Nanobody replacements at the surface of an IucA/IucC-like protein

The target is a bacterial aerobactin siderophore biosynthesis IucA/IucC-like C-terminal domain-containing protein: MSEEMITREEEQFLNEHFRFFTDQHLQEPVLETVRATDLLSREGIEHVLNDLHLYLDSQSFLTTGSLLGKRFGYYAVTVPIVMMTVFDKFPDVSPGNVEYIRIDENPKWFPKFHLRDKTVSVPGEDREEWIVENMRHLFRDFLQPVLFHIHKTTRISKKVLWENTAIYLYWFYERKLPEWYEGEELEEKRKDFRYIIDELDGEPFGEQKNPFTYFESQPVLPSGARERKCCCLSYRLHEDSTFCKVCPHLKQMENMKK

The starting binder is a 126-residue nanobody: EVQLLESGGGEVQPGGSLRLSCAASGFTLSKYYASWYRQAPGKQREWVSTIFGQNITVYAESVKGRFTISRDNAKNTLYLQMSSLRAEDTAVYYCAASNPRRRSGSGNSEDSVDYWGQGTLVTVKP

In silico complex, binder last:
């Protein structure tokens, strides 16, 4: 029984546009590997957060927790969800198959997402059933537990952590996808987004309510990005100045500068 | 009969431009991932660029910003616009088509290519 696979062309696309690890990186010095299985326990999350906290010379576990959550939100969108909508393929996101590999390329902490096994599922006759089951695998069974442990360890709110994913989800469907599709084809690709936002409740995400639906009410800024509702605390790291404009702490800092 | 037929190779000065064409027959090119590969003398064949979907393009780092891949679906033809050519771009250039739903044990092999062209030589003179 043959299984569907990520093709070479699809891996090159993910690598060119996003933080996806490919075999071309095997010749690079690996600085660290974070295994997804280590993220599913409080002890494992504490080790990763402590190491990251020291690496960043961070003065706040809240900021460190927010950054870690922002990285995992980015990966959840830019690999499996992108593959779902663009390629009609969903990778095996079980924790035993996922690694985050940092190679010696720049000082920023932004590991590459690595799939050990490149097998994918493809939609059957019911695409919506395929989507919801894969949202359970990605969120309910993986990302939500990771965010819960970050929350418990750092006390950063789950609302901030979910918004750190929402920014990338909306960015992909509203801003990135139009770089590749237009007209009816763009709207066809956006049906996945409409289903995720409008039709799913909290269960596929391991929450009482869909954690992404509210973000659609956020204003669209002149840049095309949606304004954050929650401060991501990244202003000390200068990772995303667009999102920092609505952070209560950043607004306070901006007022002091005036 | 399935065929990929490249044309447009030749000699060019450094910094010059060439446009390669690949006419597909016997199948619908737009349903495939359409790629260019190249092989320099004594070297392994290397991937250059791929186009798929409505307008998704990806490039090898060595050619990014200098080469542009495109496709004319009405003519069933793939193109590679090459500019700012360098000596290291000297190679035989191959057109290739890959089925996106191909089952493969690796997914990373040239073995996933369903159809190859015969190649066209590009020579960048010193």

The site centres on the target's helical E9, E10, Q12, F13 and E16, together with its aromatic F87, W180 and Y181. The binder covers this patch mainly with CDR2 and Y33 of CDR1, while CDR3 reaches the target's N-terminal loop, K89 and V122. Numbering is sequential along each chain, not by an antibody scheme. All structures and binding outcomes here are computed estimates, and none has been measured.

1. In CDR2, I56 lies against target F13, W180 and Y181; in CDR3, R103 touches target S2 and forms a salt bridge with E4. Is I56M/R103Y predicted to bind more strongly, more weakly or no differently? More weakly. M56 adds target V86 and new polar contacts appear elsewhere, but Y103 only rests against target E4. The lost charge pair may matter, though neither replacement is tested alone. The start remains the running best.

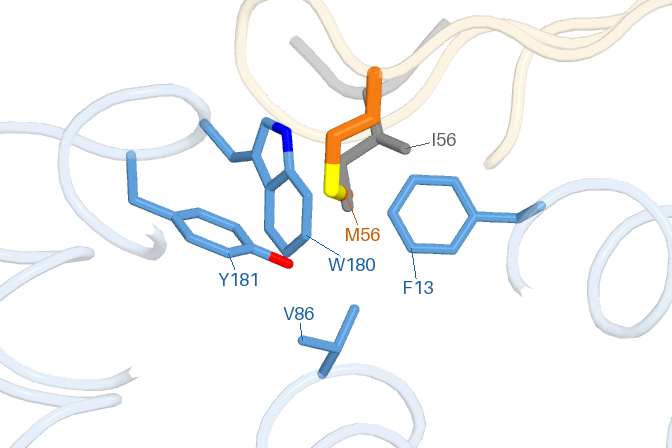
I56M beside target V86, F13, W180 and Y181, with the old side chain gray, the new one orange and target residues blue. In every panel, a dashed line is a polar contact in that particular model; only those that persist from model to model count as bonds in the text.

2. The backbone of Y59 in CDR2 hydrogen-bonds to target E16, and G105 in CDR3 grazes target M5. How does Y59R/G105V fare against the running best? It is predicted to fare worse. R59 forms a salt bridge with target E16 and a backbone hydrogen bond to Q12, while V105 finds no lasting partner. Binder Y33 leaves target F87 and binder V58 leaves target E16, losses that may outweigh the new charge pair.

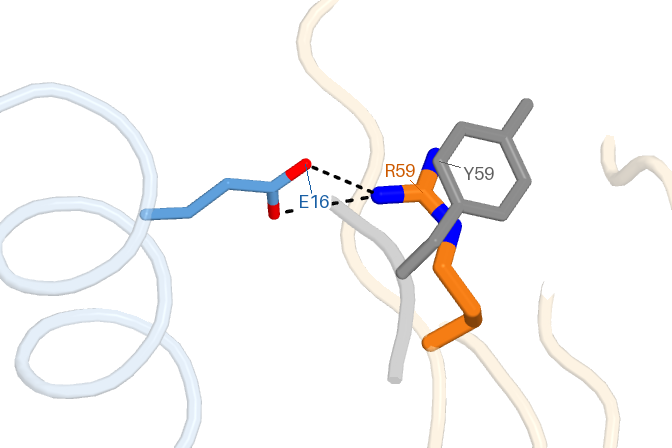
Y59R beside target E16.

3. V58 in CDR2 sits against target Q12, F13 and E16. Suppose V58I were present: would the binder be poorer? No, it is predicted to be better, and this candidate becomes the running best. Isoleucine meets the same residues, so the contacts alone do not explain the gain. Its extra carbon may fill the space along the helix more snugly.

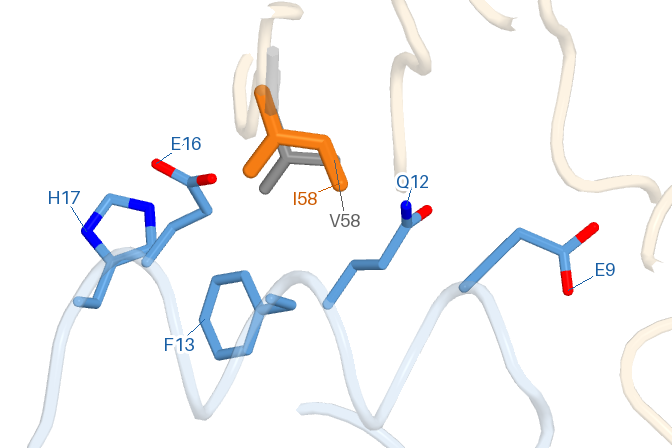
V58I with target E9, Q12, F13, E16 and H17.

4. In the running best, R103 only brushes target M5, and its CDR3 neighbour G105 has no stable contact. Is R103Y/G105D expected to keep, gain or lose binding? It is likely to lose a great deal. No reliable bound arrangement emerges. Removing a positive charge and adding a negative one may suit this glutamate-rich site poorly, and losing glycine may also restrict the loop.

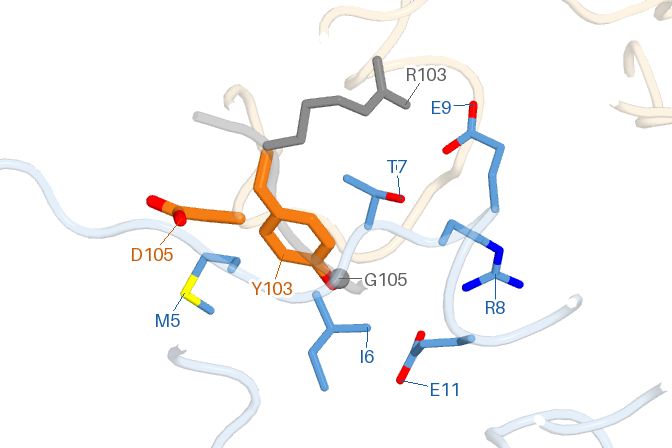
R103Y/G105D with target M5, I6, T7, R8, E9 and E11.

5. Y33 in CDR1 lies against target E9, E10 and F87 and hydrogen-bonds to E10. Does Y33N belong with the stronger, weaker or unchanged binders? With the much weaker ones, by prediction. The binder cannot be placed with confidence. Asparagine can make hydrogen bonds, but it probably lacks the reach and broad ring needed to span these target residues.

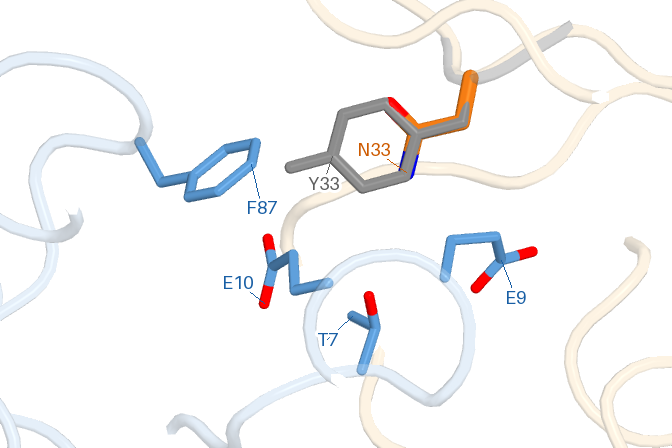
Y33N laid onto the earlier pose, with target T7, E9, E10 and F87.

6. R103 makes only glancing contact with target M5. How does R103D compare with the running best? It fares far worse in the prediction, which leaves its placement uncertain. So faint an original contact cannot explain the loss. A plausible cause is repulsion between aspartate and the target's acidic N-terminal region, since charges act without touching.

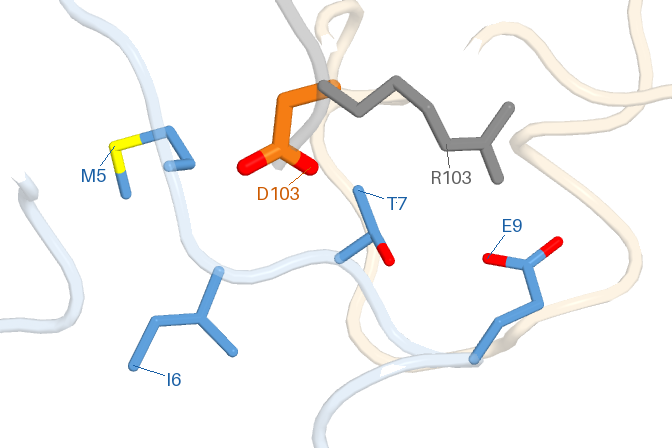
R103D laid onto the earlier pose, with target M5, I6, T7 and E9.

7. S104 in CDR3 skims target M5, I6, T7 and R8. Would S104V make a poorer binder? No, it is modelled as about as good as before, and the running best stands. V104 rests on target E3 and M5 and forms a backbone-to-backbone hydrogen bond with E3. Contacts with this possibly mobile terminal loop may be worth little.

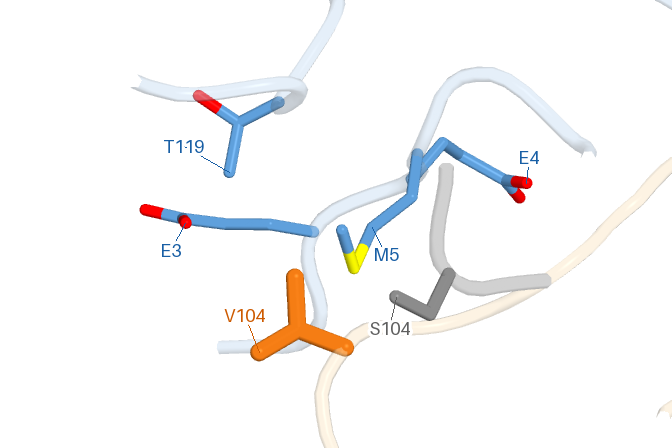
S104V with target E3, E4, M5 and T119, the old binder laid onto the new pose.

8. Binder I58 covers target Q12, F13 and E16, while binder R103 just reaches target M5. Should I58V/R103Y keep, gain or lose binding? It is expected to lose heavily. The binder shifts: V58 loses target E16, and Y103 meets target E4, K89 and V122 and hydrogen-bonds to the backbone of D88. Binder Y33 gives up target E9 and E10. The new contacts seem a poor trade for that central grip, though neither replacement can be blamed alone.

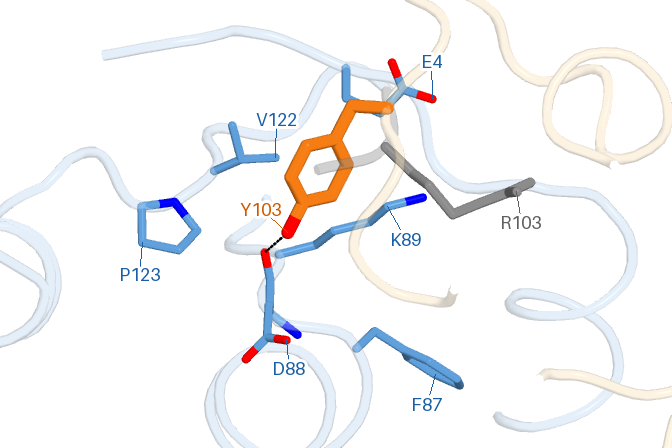
R103Y with target E4, D88, K89 and V122, the old binder laid onto the new pose.

9. N55 in CDR2 leans on target W180; R101 in CDR3 forms a salt bridge with target E4 and touches V122. Is N55W/R101Y stronger, weaker or unchanged? Its computed binding is far weaker, with no trustworthy pose to inspect. Crowding near target W180, the loss of a positive charge, or both could be responsible.

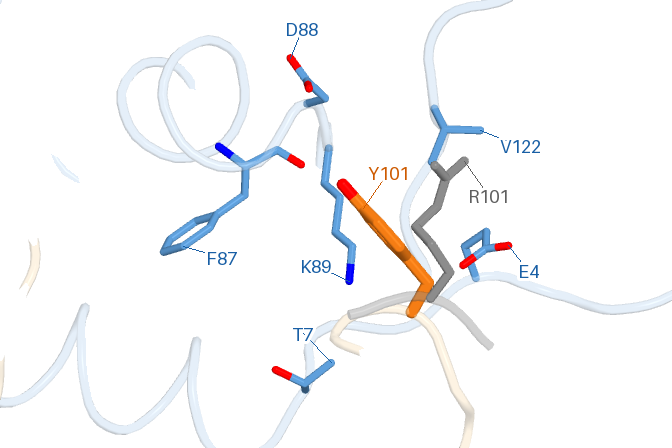
R101Y laid onto the earlier pose, with target E4, D88, K89 and V122.

10. F52 in CDR2 nestles among target E9, F13 and F87, and S98 in CDR3 hydrogen-bonds to target E9. How does F52V/S98R fare? Far worse, according to the prediction, and no dependable complex results. Valine may leave a gap between the target's aromatic rings, while arginine, despite its complementary charge, may be too long for the place serine occupies.

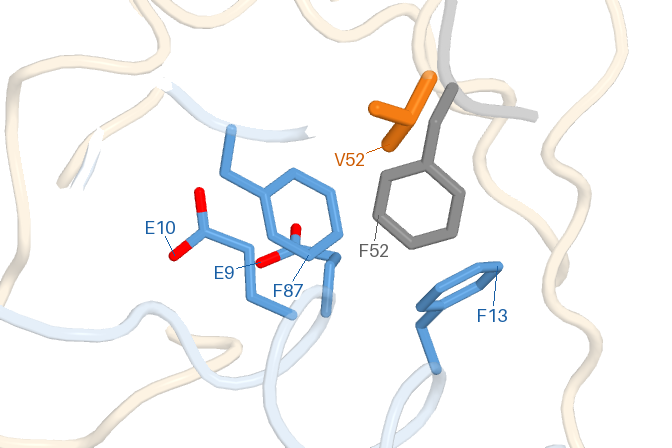
F52V with target E9, E10, F13 and F87.

11. Binder I58 rests on target Q12, F13 and E16. If I58Y were present, would the binder be poorer? Yes, it is predicted to be much poorer, and its position on the target is unresolved. A long, rigid ring probably cannot fit where a compact branched side chain meets the helix.

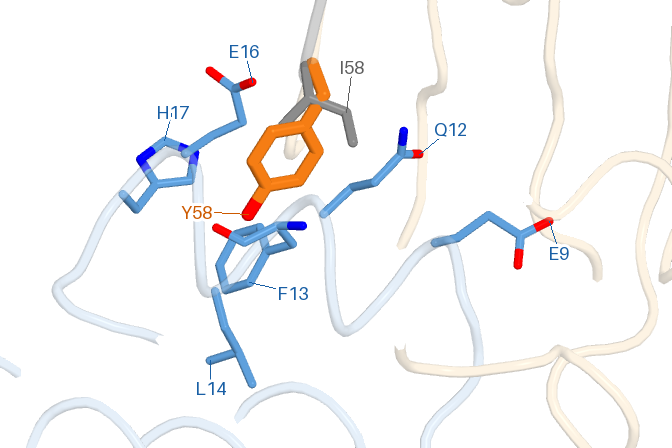
I58Y laid onto the earlier pose, with target E9, Q12, F13 and E16.

12. G53 in CDR2 has no persistent contact with the target. Is G53N expected to keep, gain or lose binding? It is likely to gain, and it joins V58I in the running best. N53 only grazes target W180 and Y181, too lightly to explain the result with certainty. It may steady the loop beside these rings, since asparagine allows less backbone freedom than glycine.

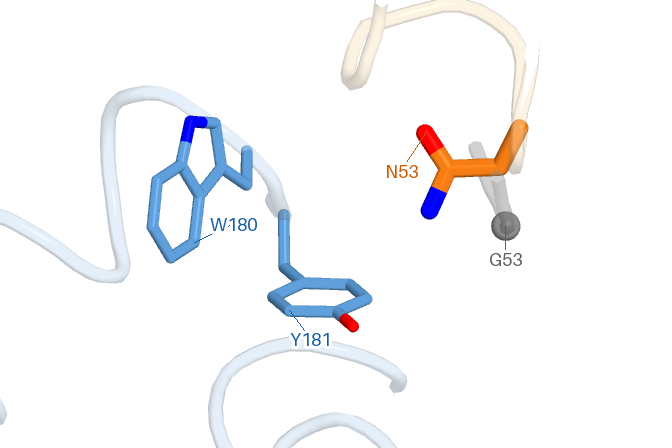
G53N beside target W180 and Y181.

13. Binder I56 contacts target F13, W180 and Y181. Does I56L sort as stronger, weaker or unchanged? Predicted binding is essentially unchanged, so isoleucine stays. L56 keeps target F13 and W180 but loses Y181, and binder E61 comes near the like-charged target E16. An aliphatic side chain of the same size apparently serves this aromatic patch about equally well.

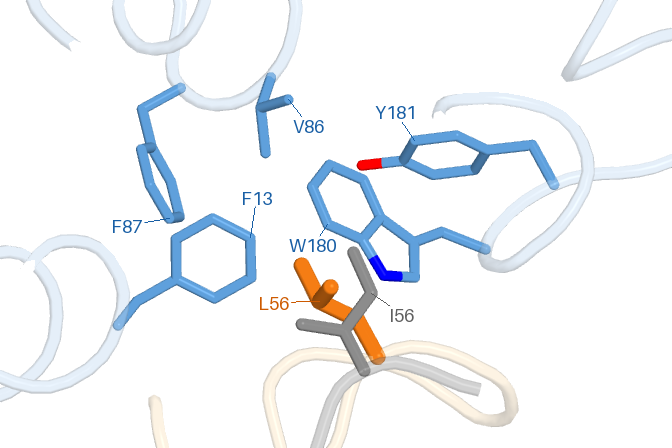
I56L with target F13, V86, F87, W180 and Y181.

14. Binder I58 still meets target Q12, F13 and E16. How does I58V fare now that the binder carries N53? About equally in the prediction, and I58 is retained. Valine keeps the same partners, and the backbone of binder Y59 gains a hydrogen bond to target E16. Isoleucine's advantage in candidate 3 thus seems to depend on context. The result also casts suspicion on R103Y in candidate 8, although that design lacks N53.

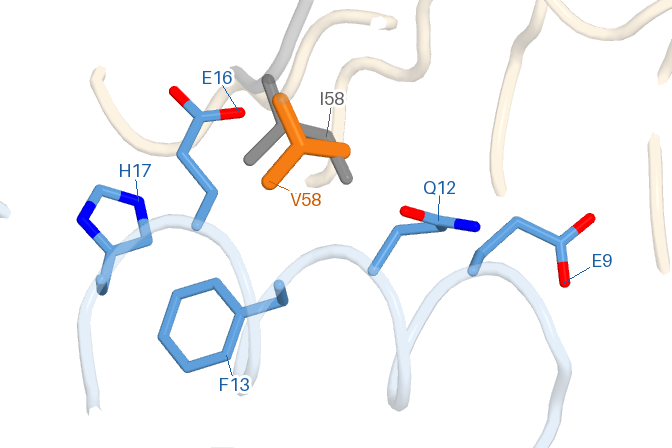
I58V with target E9, Q12, F13, E16 and H17.

15. Neither Q54 in CDR2 nor S109 in CDR3 holds a steady contact. Would Q54G/S109W give a poorer binder? No, a better one is predicted, and both replacements enter the running best. W109 lies across target R8, E9 and Q12, while G54 lightly touches target W180, Y181 and E185. Binder N53 now presses against target Y181 and hydrogen-bonds to it and to the backbone of V86, although binder S104 releases target E3 and M5. Tryptophan may bury more of the helix and glycine may let CDR2 settle, but their contributions cannot be separated.

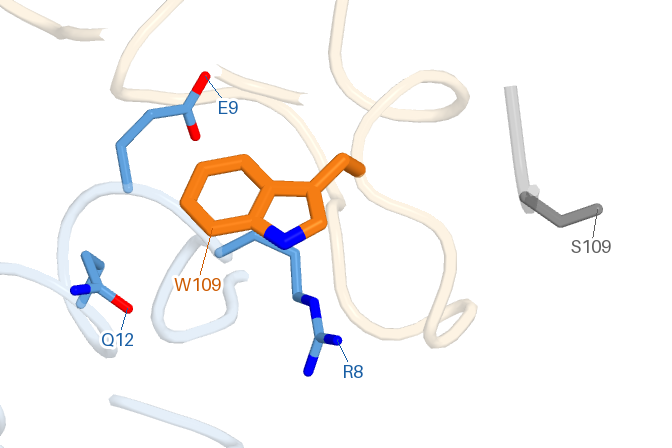
S109W with target R8, E9 and Q12, the old binder laid onto the new pose.

16. Binder I58 now touches target E9, Q12, F13 and E16. In this setting, should I58Y keep, gain or lose binding? A large loss is expected. Y58 retains only target Q12 and E16. Binder W47 also loses target Q12, binder Y59 its hydrogen bond to target E16, and binder W109 its contact with target E9. Together with candidate 11, this suggests that the ring pushes its neighbours off the helix.

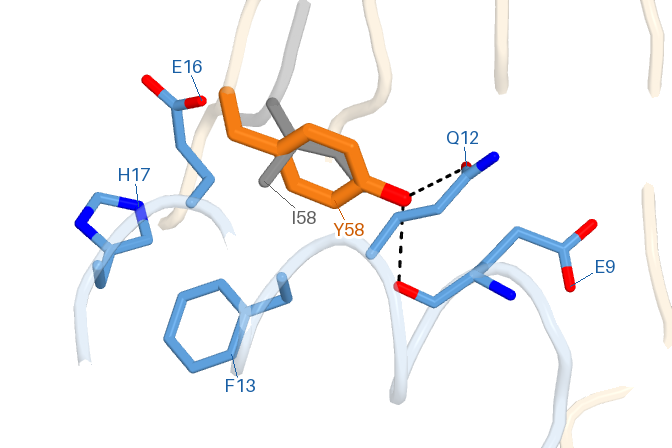
I58Y with target E9, Q12, F13, E16 and H17.

17. Binder I56 sits among target F13, W180 and Y181. Is I56K a stronger binder, a weaker one or no different? It is modelled as weaker and is not carried forward. K56 stretches along target F13, V86, F87 and W180 and hydrogen-bonds to Y181, but binder N53 loses its bond to target V86 and its close fit against Y181. Those losses, and the cost of placing a charge among nonpolar groups, probably outweigh the added reach.

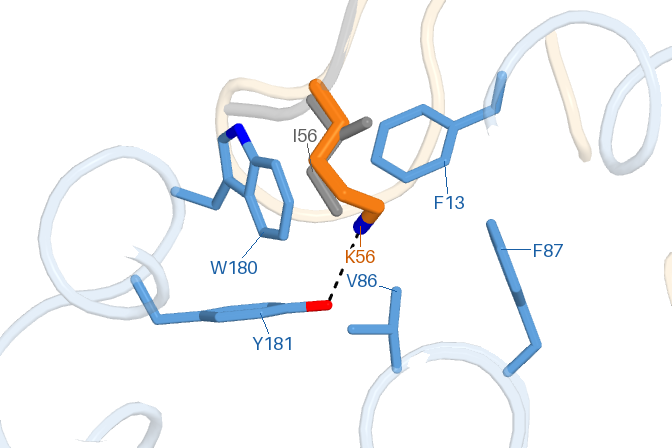
I56K with target F13, V86, F87, W180 and Y181.

The best design overall carries G53N/Q54G/V58I/S109W, has a confidently modelled interface and is predicted to bind far better than the start: EVQLLESGGGEVQPGGSLRLSCAASGFTLSKYYASWYRQAPGKQREWVSTIFNGNITIYAESVKGRFTISRDNAKNTLYLQMSSLRAEDTAVYYCAASNPRRRSGSGNWEDSVDYWGQGTLVTVKP

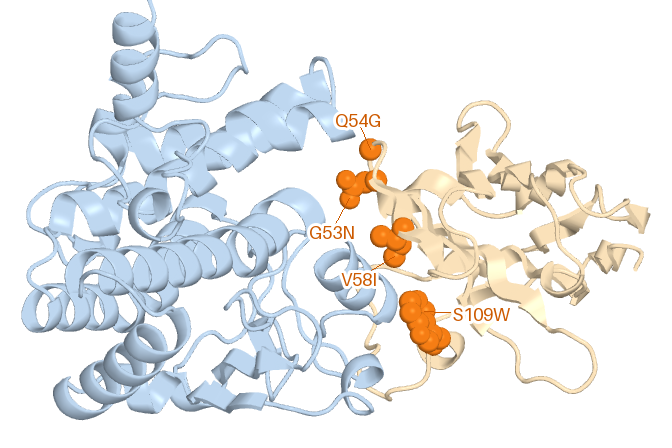
The final complex, with the target pale blue, the binder pale orange and side chains that differ from the start as orange spheres.

The predictions favor a binder that fits closely along the target's helix from R8 to E16 and over its neighbouring F87, W180 and Y181. Binder Y33 and F52 supply aromatic surface at the centre, and the small S98 hydrogen-bonds to target E9, though of these only Y33 is tested alone. Binder positions 56 and 58 do best with branched aliphatic side chains: isoleucine or leucine at 56, and isoleucine at 58, where valine matches it once N53 is present.

Around that core, the predictions favor asparagine at binder position 53, beside target Y181, and the combination of glycine at 54 with tryptophan at 109. They disfavor tyrosine at 58, lysine at 56, asparagine at 33 and aspartate at 103. Every candidate that removes binder R101 or R103 also fares worse, mostly alongside other replacements, which suggests keeping CDR3 positive near this acidic site. New contacts tend not to improve predicted binding when they displace those already holding the helix and the aromatic patch.